The target is small ribosomal subunit protein uS17 from Mycoplasmoides gallisepticum.

Target sequence: MRNSRKVLMGVVVSDKMQKTATVKVESKNRHPFYHKLVISHKKYHVHNEEGENAAKVGDKVLIMETRPLSATKRWRIAKIIERAK

Starting antibody Fv, numbered sequentially along each chain: VH: QVQLVESGGGVVRPGRSLRLSCAASGFTFSSYDMNWVRQAPGKGLEWVAYIRYDGSKKYYRDSVKGRFTISRDDSKNTLYLQMNSLRTEDTAVYYCARADVFEFSPDYYAQTMDVWGLGTTVTVSS VL: DIVMTQSPLSLSVTPGEPASISCRSSQSLSSYYGNLAVDWYLQKPGHSPQLLIYLVSAQSSGVPDRFSGSGSGTEYTLKISRVEAEDVGVYYCMQSDPKSVTFGQGTKLEIK

Predicted complex (target, then binder):
């Protein structure tokens, strides 16, 4: 098993929980038989810093897997790509 | 705890060969991509070679392609660099470095060298 | 091949004062992934390099908060908010491409 961390891009859709943001990640796939574009969304509960560097609703962010967790996988904000206006 | 120790450096004449070893301990070696990085006396860091955790991909800086071969033996927790046709410009301290990998897509990823060895010195001179 | 160009190459700083080191890439990195493949390393005198900052702005474990990284496009910056004597050494930026890795030429930081 390779030691690697996946990185996903999404938009913060909730920041109301303590030290936690909800990030919505979109993926687009074409179904091989139906020739239809399939858009899916997945929400991730991610660790969010506090203070001026905290991610806020509307921010475009990168999230990454938090590596050393045992039974529960977790994500955290890796970078705020673009602040919401 | 997590440790990388290089060996196999020495003084050799141009055109000769050396094989460097890097012994890994304190982590699951077979799960990590690895690099060699060198530093000539009084100069900066220069990447030399990369090997994927499963050995399926190897990359080299252009100046060493065809002369150097990176390899790994996971049963011995050891990374190797076979250096053939050595030149005076290969004179350097050679470090092995463990990579932490960030996958953005199947075709695009970044690496970060989070653990470095102590280095082994290679001197190529007449 | 992406070239990483650091400036300044040498820096002399009074303890307690800020320092800033720039790194410029010869071409813009991937726009969709935010130019994340940029690291900063410190090599203290007589020591192996050590990771300070990865993914442009993430601090490595055990790195003091006074170190921060930023940047996008072709311009990246390492800042030290208050230089201490233990910060002496040579700082390198690094870019990783899927098939190659390049370091900047290094910035030597001295106290005084």
């Amino acid at each position: 098993m390779r030691n690697s961390r996946k990185v996903l891009m999404g938009v913060v859709v909730s920041d109301k929980m303590q030290k936690t943001a909800t990030v919505k990640v979109e993926s687009k796939n074409r179904h091989p038989f139906y020739h239809k574009l399939v858009i899916s969304h997945k929400k991730y509960h991610v660790h969010n810093e506090e203070g001026e560097n905290a991610a806020k609703v509307g921010d475009k962010v990168l999230i990454m897997e938090t590596r050393p967790l045992s039974a529960t996988k977790r994500w955290r904000i890796a970078k705020i790509i673009e602040r919401a206006k | 705890q997590v440790q990388l120790v290089e060996s196999g450096g020495g003084v050799v004449r141009p055109g000769r060969s050396l094989r460097l070893s890097c012994a890994a301990s304190g982590f699951t070696f077979s799960s990590y991509d690895m690099n060699w990085v060198r530093q000539a006396p009084g100069k900066g860091l220069e990447w030399v070679a990369y090997i994927r955790y499963d050995g399926s991909k190897k990359y080299y800086r252009d100046s060493v392609k065809g002369r150097f071969t990176i390899s790994r033996d996971d049963s011995k927790n050891t990374l190797y660099l076979q250096m053939n046709s050595l030149r005076t410009e290969d004179t350097a301290v050679y470090y092995c470095a463990r990579a932490d990998v960030f996958e953005f897509s199947p075709d695009y990823y970044a690496q970060t060298m989070d653990v470095w060895g102590l280095g082994t010195t290679v001197t190529v001179s007449s | 091949d992406i070239v990483m160009t650091q400036s300044p190459l040498s820096l002399s700083v009074t303890p307690g004062e800020p320092a800033s080191i720039s790194c410029r890439s010869s071409q813009s990195l991937s726009s969709y992934y935010g130019n994340l493949a940029v690291d900063w390393y410190l090599q203290k005198p007589g020591h192996s390099p050590q990771l300070l900052i990865y993914l442009v702005s993430a601090q490595s474990s055990g790195v003091p908060d006074r170190f921060s990284g930023s940047g996008s496009g072709t311009e990246y910056t390492l800042k030290i908010s208050r230089v201490e004597a233990e910060d002496v050494g040579v700082y390198y930026c690094m870019q990783s491409d899927p098939k190659s890795v390049t370091f900047g030429q290094g910035t030597k930081l001295e106290i005084k």

All structures and outcomes here are computed predictions, and none has been confirmed by experiment.

## Mutant 1

Light S30L, Q59N and S96T rank worse than the starting design, which remains the current lead. None of the original residues holds a steady contact with the target, and the mutant cannot be placed reliably, so contacts do not explain the loss.

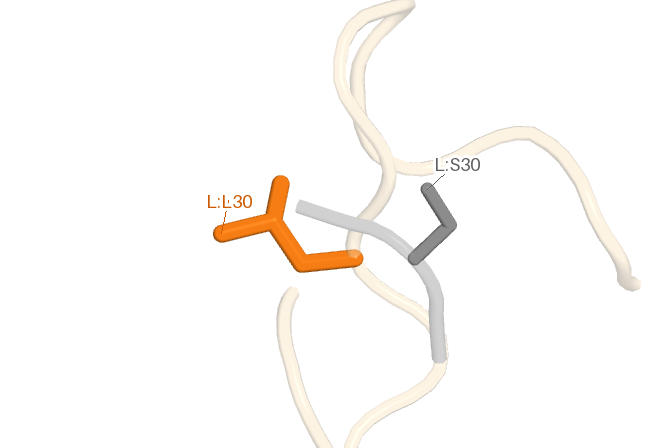
Light S30L, with the old binder laid onto the new pose; old side chains are gray, new ones orange and target residues blue, though none is near enough here. Dashes in these pictures mark polar contacts in a single prediction; the discussion ignores those that don't recur across predictions.

## Mutant 2

With heavy D100E and light A58L and Q59R, the modelled interaction gets stronger, and all three are kept. In CDR-H3, heavy Glu100 retains the salt bridge to target Arg5 but lets go of Asn3 and Arg67. Light Leu58 in CDR-L2 now reaches target Ala78, while light Arg59 makes no lasting contact. The added hydrophobic packing may outweigh the polar losses.

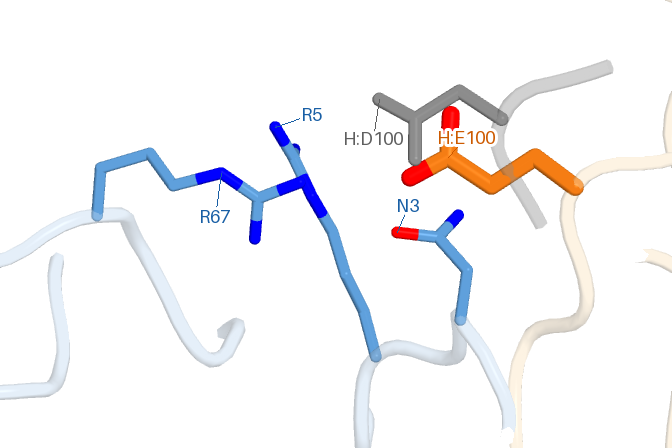
Heavy D100E with target Asn3, Arg5 and Arg67.

## Mutant 3

Heavy E100D with light S30P and L58P ranks about level with the current lead and is not kept. Heavy Asp100 recovers target Asn3 and Arg67, and light Pro58 lies against target Met64 and Ala78. Possibly offsetting this, heavy Phe102 loses target Met64 and light Tyr32 loses target Met9.

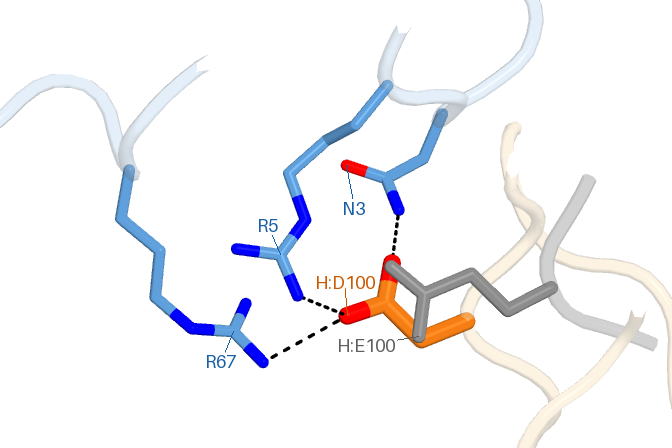
Heavy E100D with target Asn3, Arg5 and Arg67.

## Mutant 4

Heavy S31Y and Y53W with light Y54W make a far poorer predicted binder. In the current lead, heavy Ser31 hydrogen-bonds to the backbone of target Met1 and Asn3, and heavy Tyr53 rests on target Met1 and Arg2. Larger rings might crowd this N-terminal stretch, but the mutant has no trustworthy pose to check.

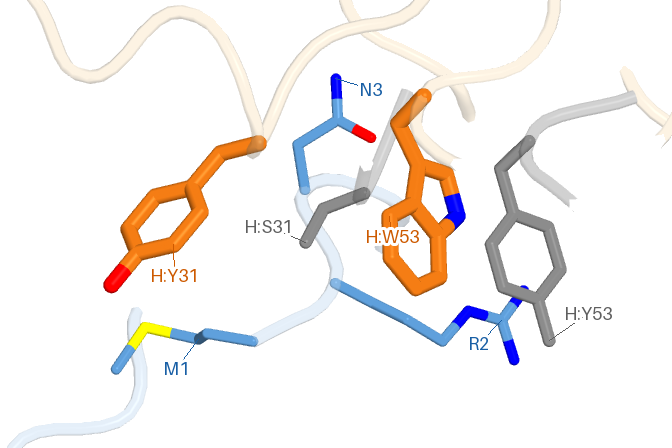
Heavy S31Y and Y53W with target Met1, Arg2 and Asn3.

## Mutant 5

Heavy Y32E with light L36I and Y54W leaves the ranking essentially unchanged, so the current lead stays. Heavy Glu32 hydrogen-bonds to target Asn3 where the ring packs in the lead, and light Ile36 trades target Leu62 for Lys79. Light Trp54, in the framework, reaches target Met64; its tolerance here suggests it does not explain mutant 4 alone.

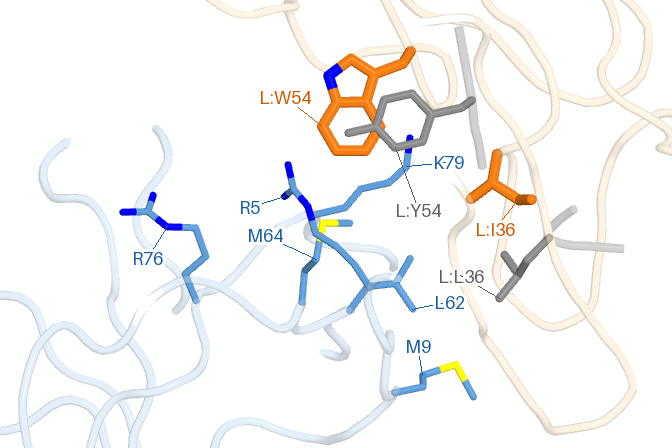
Light Y54W and L36I with target Arg5, Leu62, Met64, Arg76 and Lys79.

## Mutant 6

Heavy S105T and A110L with light V56A are superior by the score and carry forward. None of these CDR-H3 and CDR-L2 positions steadily touches the target, before or after. Heavy Tyr32 gains a hydrogen bond to target Asn3, so the benefit may be indirect, perhaps through loop shape.

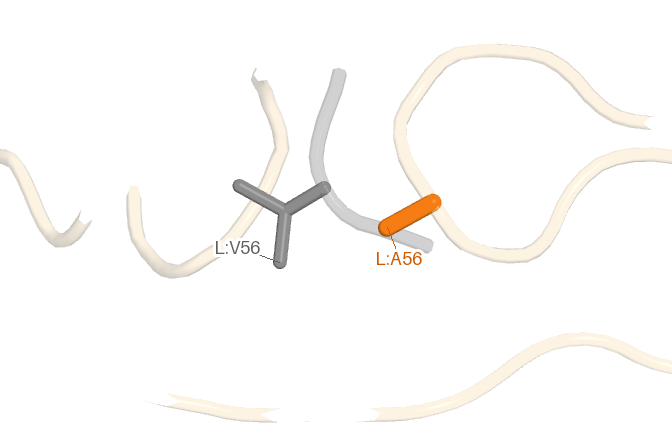
Light V56A, with no target residue close enough to draw.

## Mutant 7

After heavy E100D and Y108F and light L58P, the modelled interaction gets weaker. The shorter heavy Asp100 keeps its salt bridge to target Arg5 but stops packing against it, and light Pro58 only grazes target Ala78. Heavy 108 makes no steady contact either way. Reduced packing may be the cost, despite a new salt bridge from heavy Asp114 to target Arg67.

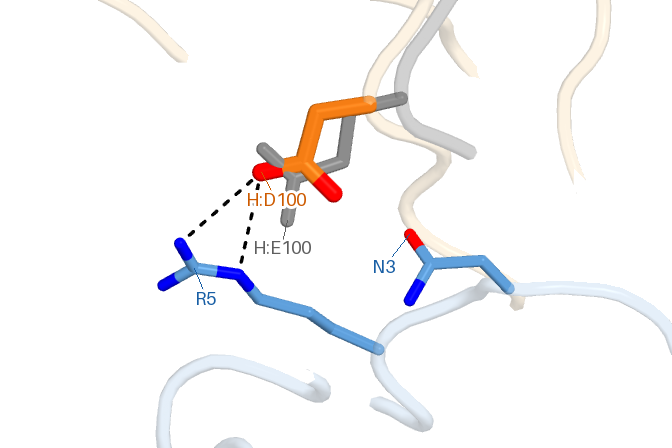
Heavy E100D with target Asn3 and Arg5.

## Mutant 8

Heavy R52W with light S60D and V101A ranks slightly better and becomes the current lead. In CDR-H2, heavy Arg52 holds a positive charge near target Arg2, whereas tryptophan packs against that arginine, plausibly replacing repulsion with a favorable contact. Light Asp60 only brushes target Arg67, and light Ala101 has no steady partner.

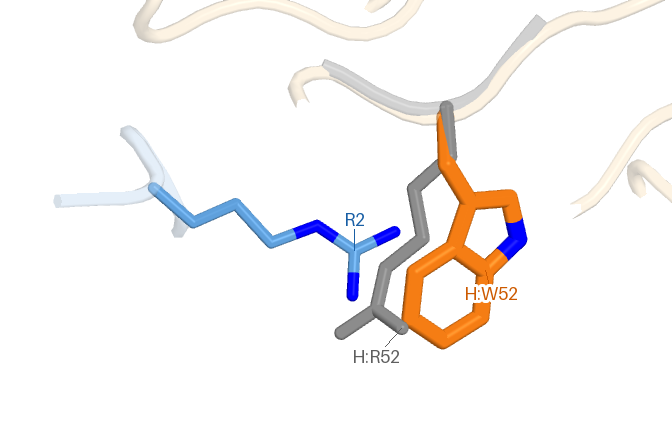
Heavy R52W with target Arg2.

## Mutant 9

The mutant with heavy E100T and E103A and light A56D is expected to be a weaker binder. Yet heavy Thr100 hydrogen-bonds to target Arg67, heavy Ala103 preserves the backbone bonds to target Arg5 and Val7, and light Asp56 gains a salt bridge to target Lys79. These contacts leave the drop unexplained, though removing acids from CDR-H3 may suit this basic surface poorly.

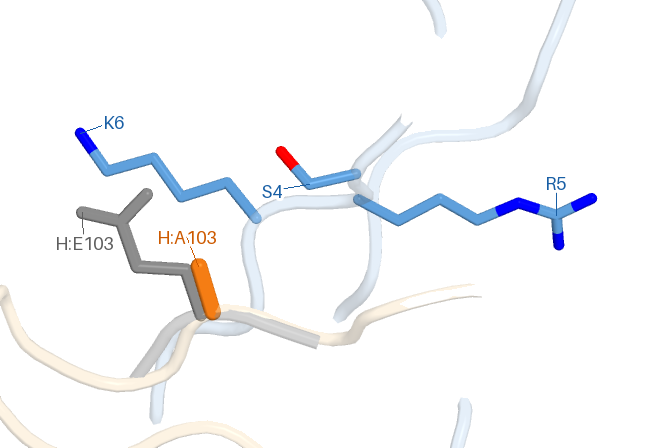
Heavy E103A with target Ser4, Arg5 and Lys6.

## Mutant 10

Heavy E100D and T112S with light A101P score much like the current lead, which stays. Heavy Asp100 forms salt bridges to target Arg5 and Arg67, which the lead's glutamate only skims, but heavy Phe102 slips off target Val7. The other changed residues make no stable contact.

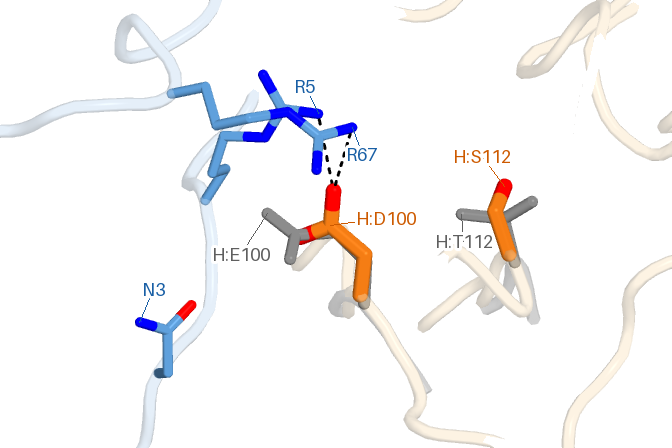
Heavy E100D and T112S with target Asn3, Arg5 and Arg67.

## Mutant 11

Heavy S31Y, E103W and Y109Q make no clear difference to the ranking and are dropped. Heavy Tyr31 packs against target Met1 instead of hydrogen-bonding to it, and heavy Gln109 gains a hydrogen bond to target Arg2. Heavy Trp103 leans on target Lys6 and keeps the backbone pairing, which apparently needs no particular side chain. Light Leu58 loses target Ala78.

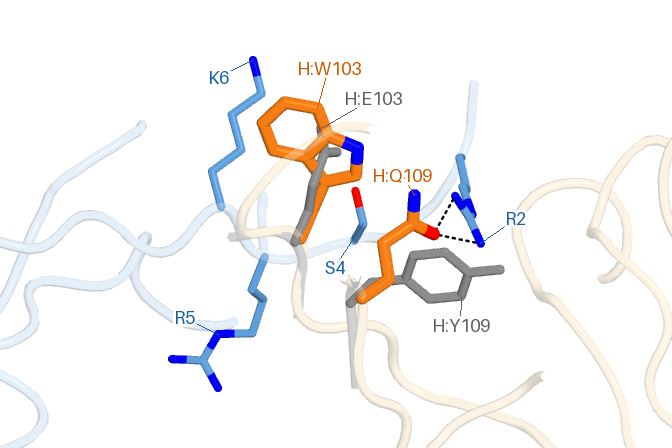
Heavy E103W and Y109Q with target Arg2, Ser4, Arg5 and Lys6.

## Mutant 12

Heavy S31Q, Y32L and W52D are inferior by the score. In CDR-H1, heavy Gln31 loses the hydrogen bond to target Met1, and heavy Leu32 gives up tyrosine's hydrogen bond and most of its packing with target Asn3. A salt bridge from heavy Asp52 to target Arg2 seems not to compensate.

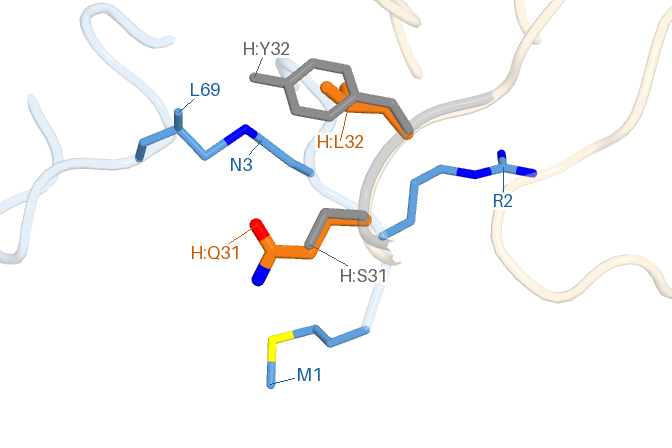
Heavy S31Q and Y32L with target Met1, Arg2, Asn3 and Leu69.

## Mutant 13

Heavy D33Y and F102Q with light L36M rank far worse. Heavy Phe102 nestles against target Arg5, Val7 and Met64, a patch that polar glutamine hardly reaches. Heavy Tyr33 still contacts target Arg2 but cannot form the salt bridge. Light Met36 keeps leucine's contacts, making the heavy changes the likelier causes, although neither is isolated.

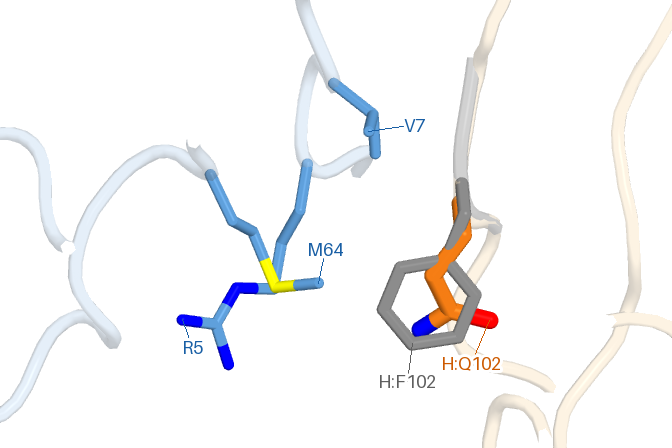
Heavy F102Q with target Arg5, Val7 and Met64.

## Mutant 14

With heavy W52E and light Y32L and D60L, the modelled interaction holds about steady, and the current lead stays. Heavy Glu52 exchanges packing for a salt bridge with target Arg2, light Leu32 nearly loses target Met9, and light Leu60 has no steady partner. The charge pair may balance the lost aromatic contacts.

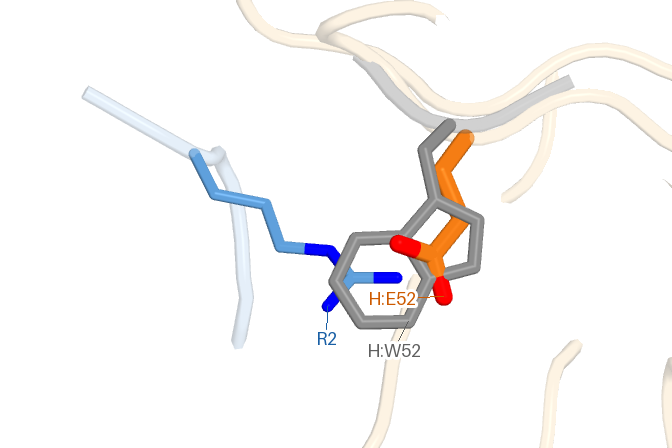
Heavy W52E with target Arg2.

## Mutant 15

Heavy Y53V and V101Y with light N35W give a poorer predicted binder. The smaller heavy Val53 loses target Met1, while heavy Tyr101 merely repeats valine's contacts. Light Trp35 in CDR-L1 meets target Ile81, but the backbone hydrogen bond to target Lys79 disappears, as does light Leu36's packing there. Either region could account for the decline.

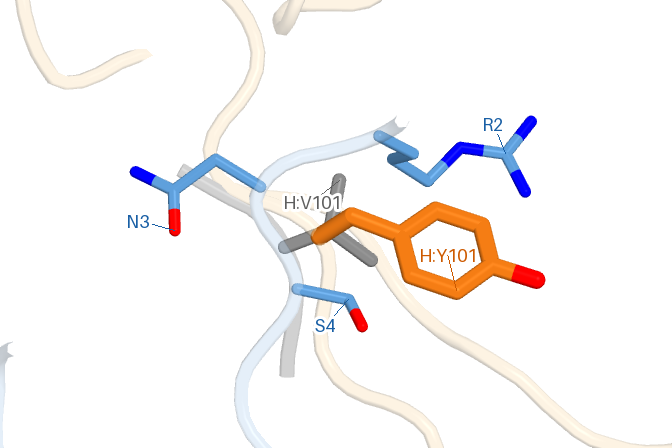
Heavy V101Y with target Arg2, Asn3 and Ser4.

## Mutant 16

Heavy W52R, E100D and L110A, all returns to starting residues, rank worse. Heavy Arg52 again sets like charges together at target Arg2, a plausible penalty even though heavy Asp100 regains its polar bonds. Heavy Ala110 has no steady contact, and light Tyr32 and Tyr33 lose target Met9 and Leu62, respectively.

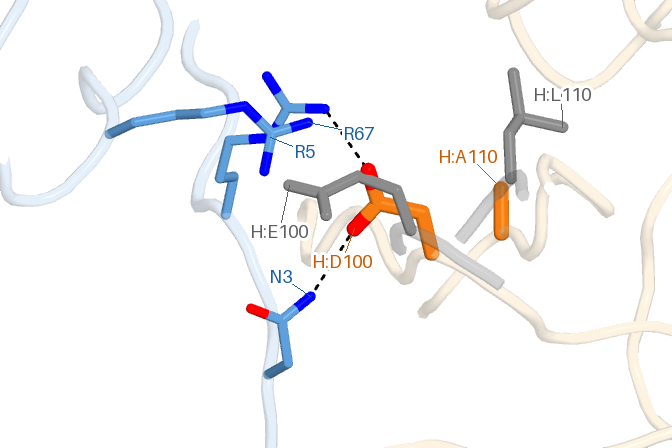
Heavy E100D and L110A with target Asn3, Arg5 and Arg67.

## Mutant 17

Light S30L, A56S and A101V roughly tie with the current lead and are not adopted. Of these positions, only light 56 has even a faint contact, with target Lys79, and serine loses it. Elsewhere, light Asp60 gains a salt bridge to target Arg67 while light Leu58 leaves target Ala78.

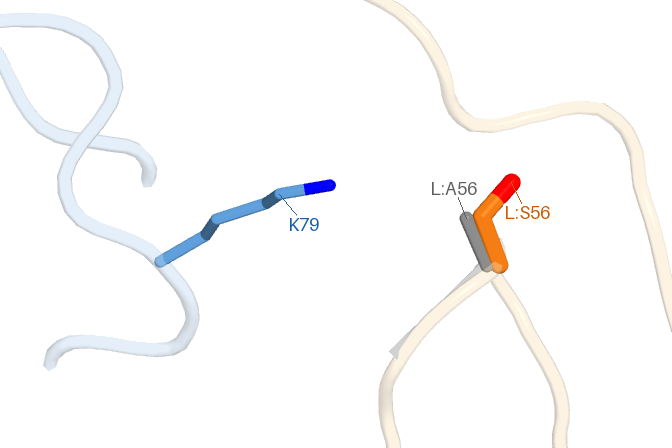
Light A56S with target Lys79.

## The final design

Mutant 8 is the best overall, carrying heavy R52W, D100E, S105T and A110L and light V56A, A58L, Q59R, S60D and V101A. It ranks far better than the start, and its interface is predicted with moderate confidence.

Final sequence: VH: QVQLVESGGGVVRPGRSLRLSCAASGFTFSSYDMNWVRQAPGKGLEWVAYIWYDGSKKYYRDSVKGRFTISRDDSKNTLYLQMNSLRTEDTAVYYCARAEVFEFTPDYYLQTMDVWGLGTTVTVSS VL: DIVMTQSPLSLSVTPGEPASISCRSSQSLSSYYGNLAVDWYLQKPGHSPQLLIYLASLRDSGVPDRFSGSGSGTEYTLKISRVEAEDVGVYYCMQSDPKSATFGQGTKLEIK

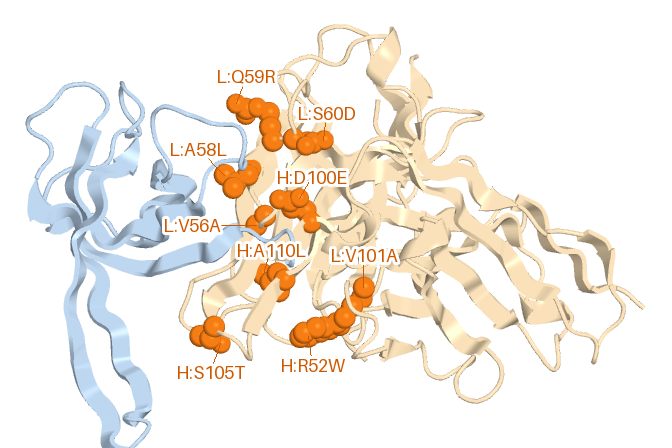
The final complex, with the target pale blue, the binder pale orange and side chains that differ from the start as orange spheres.

## What the target wants

Changes always come in groups here, so single-position preferences are inferences. The predictions favor a CDR-H3 whose backbone pairs with target Arg5 and Val7 through heavy 101 and 103, with a hydrophobic ring at heavy 102 against target Arg5, Val7 and Met64. Heavy 100 appears to prefer an acid, though no mutant restoring aspartate beats its glutamate parent.

At the target's N-terminus, they favor hydrogen-bonding heavy Ser31 and Tyr32, acidic heavy Asp33 and aromatic heavy Tyr53. Heavy 52 suits tryptophan, and possibly glutamate, beside target Arg2. On the light chain, they favor nonpolar packing from Tyr32, Tyr33, Leu36 and Leu58 over target Met9, Leu62, Lys79 and Ala78, with light Asn35 keeping its backbone bond to target Lys79.

The predictions argue against a positive charge at heavy 52, enlarging heavy 31 and 53 together, and giving up the heavy 33 acid along with the heavy 102 ring. New salt bridges that come at the expense of existing packing bring no predicted gain.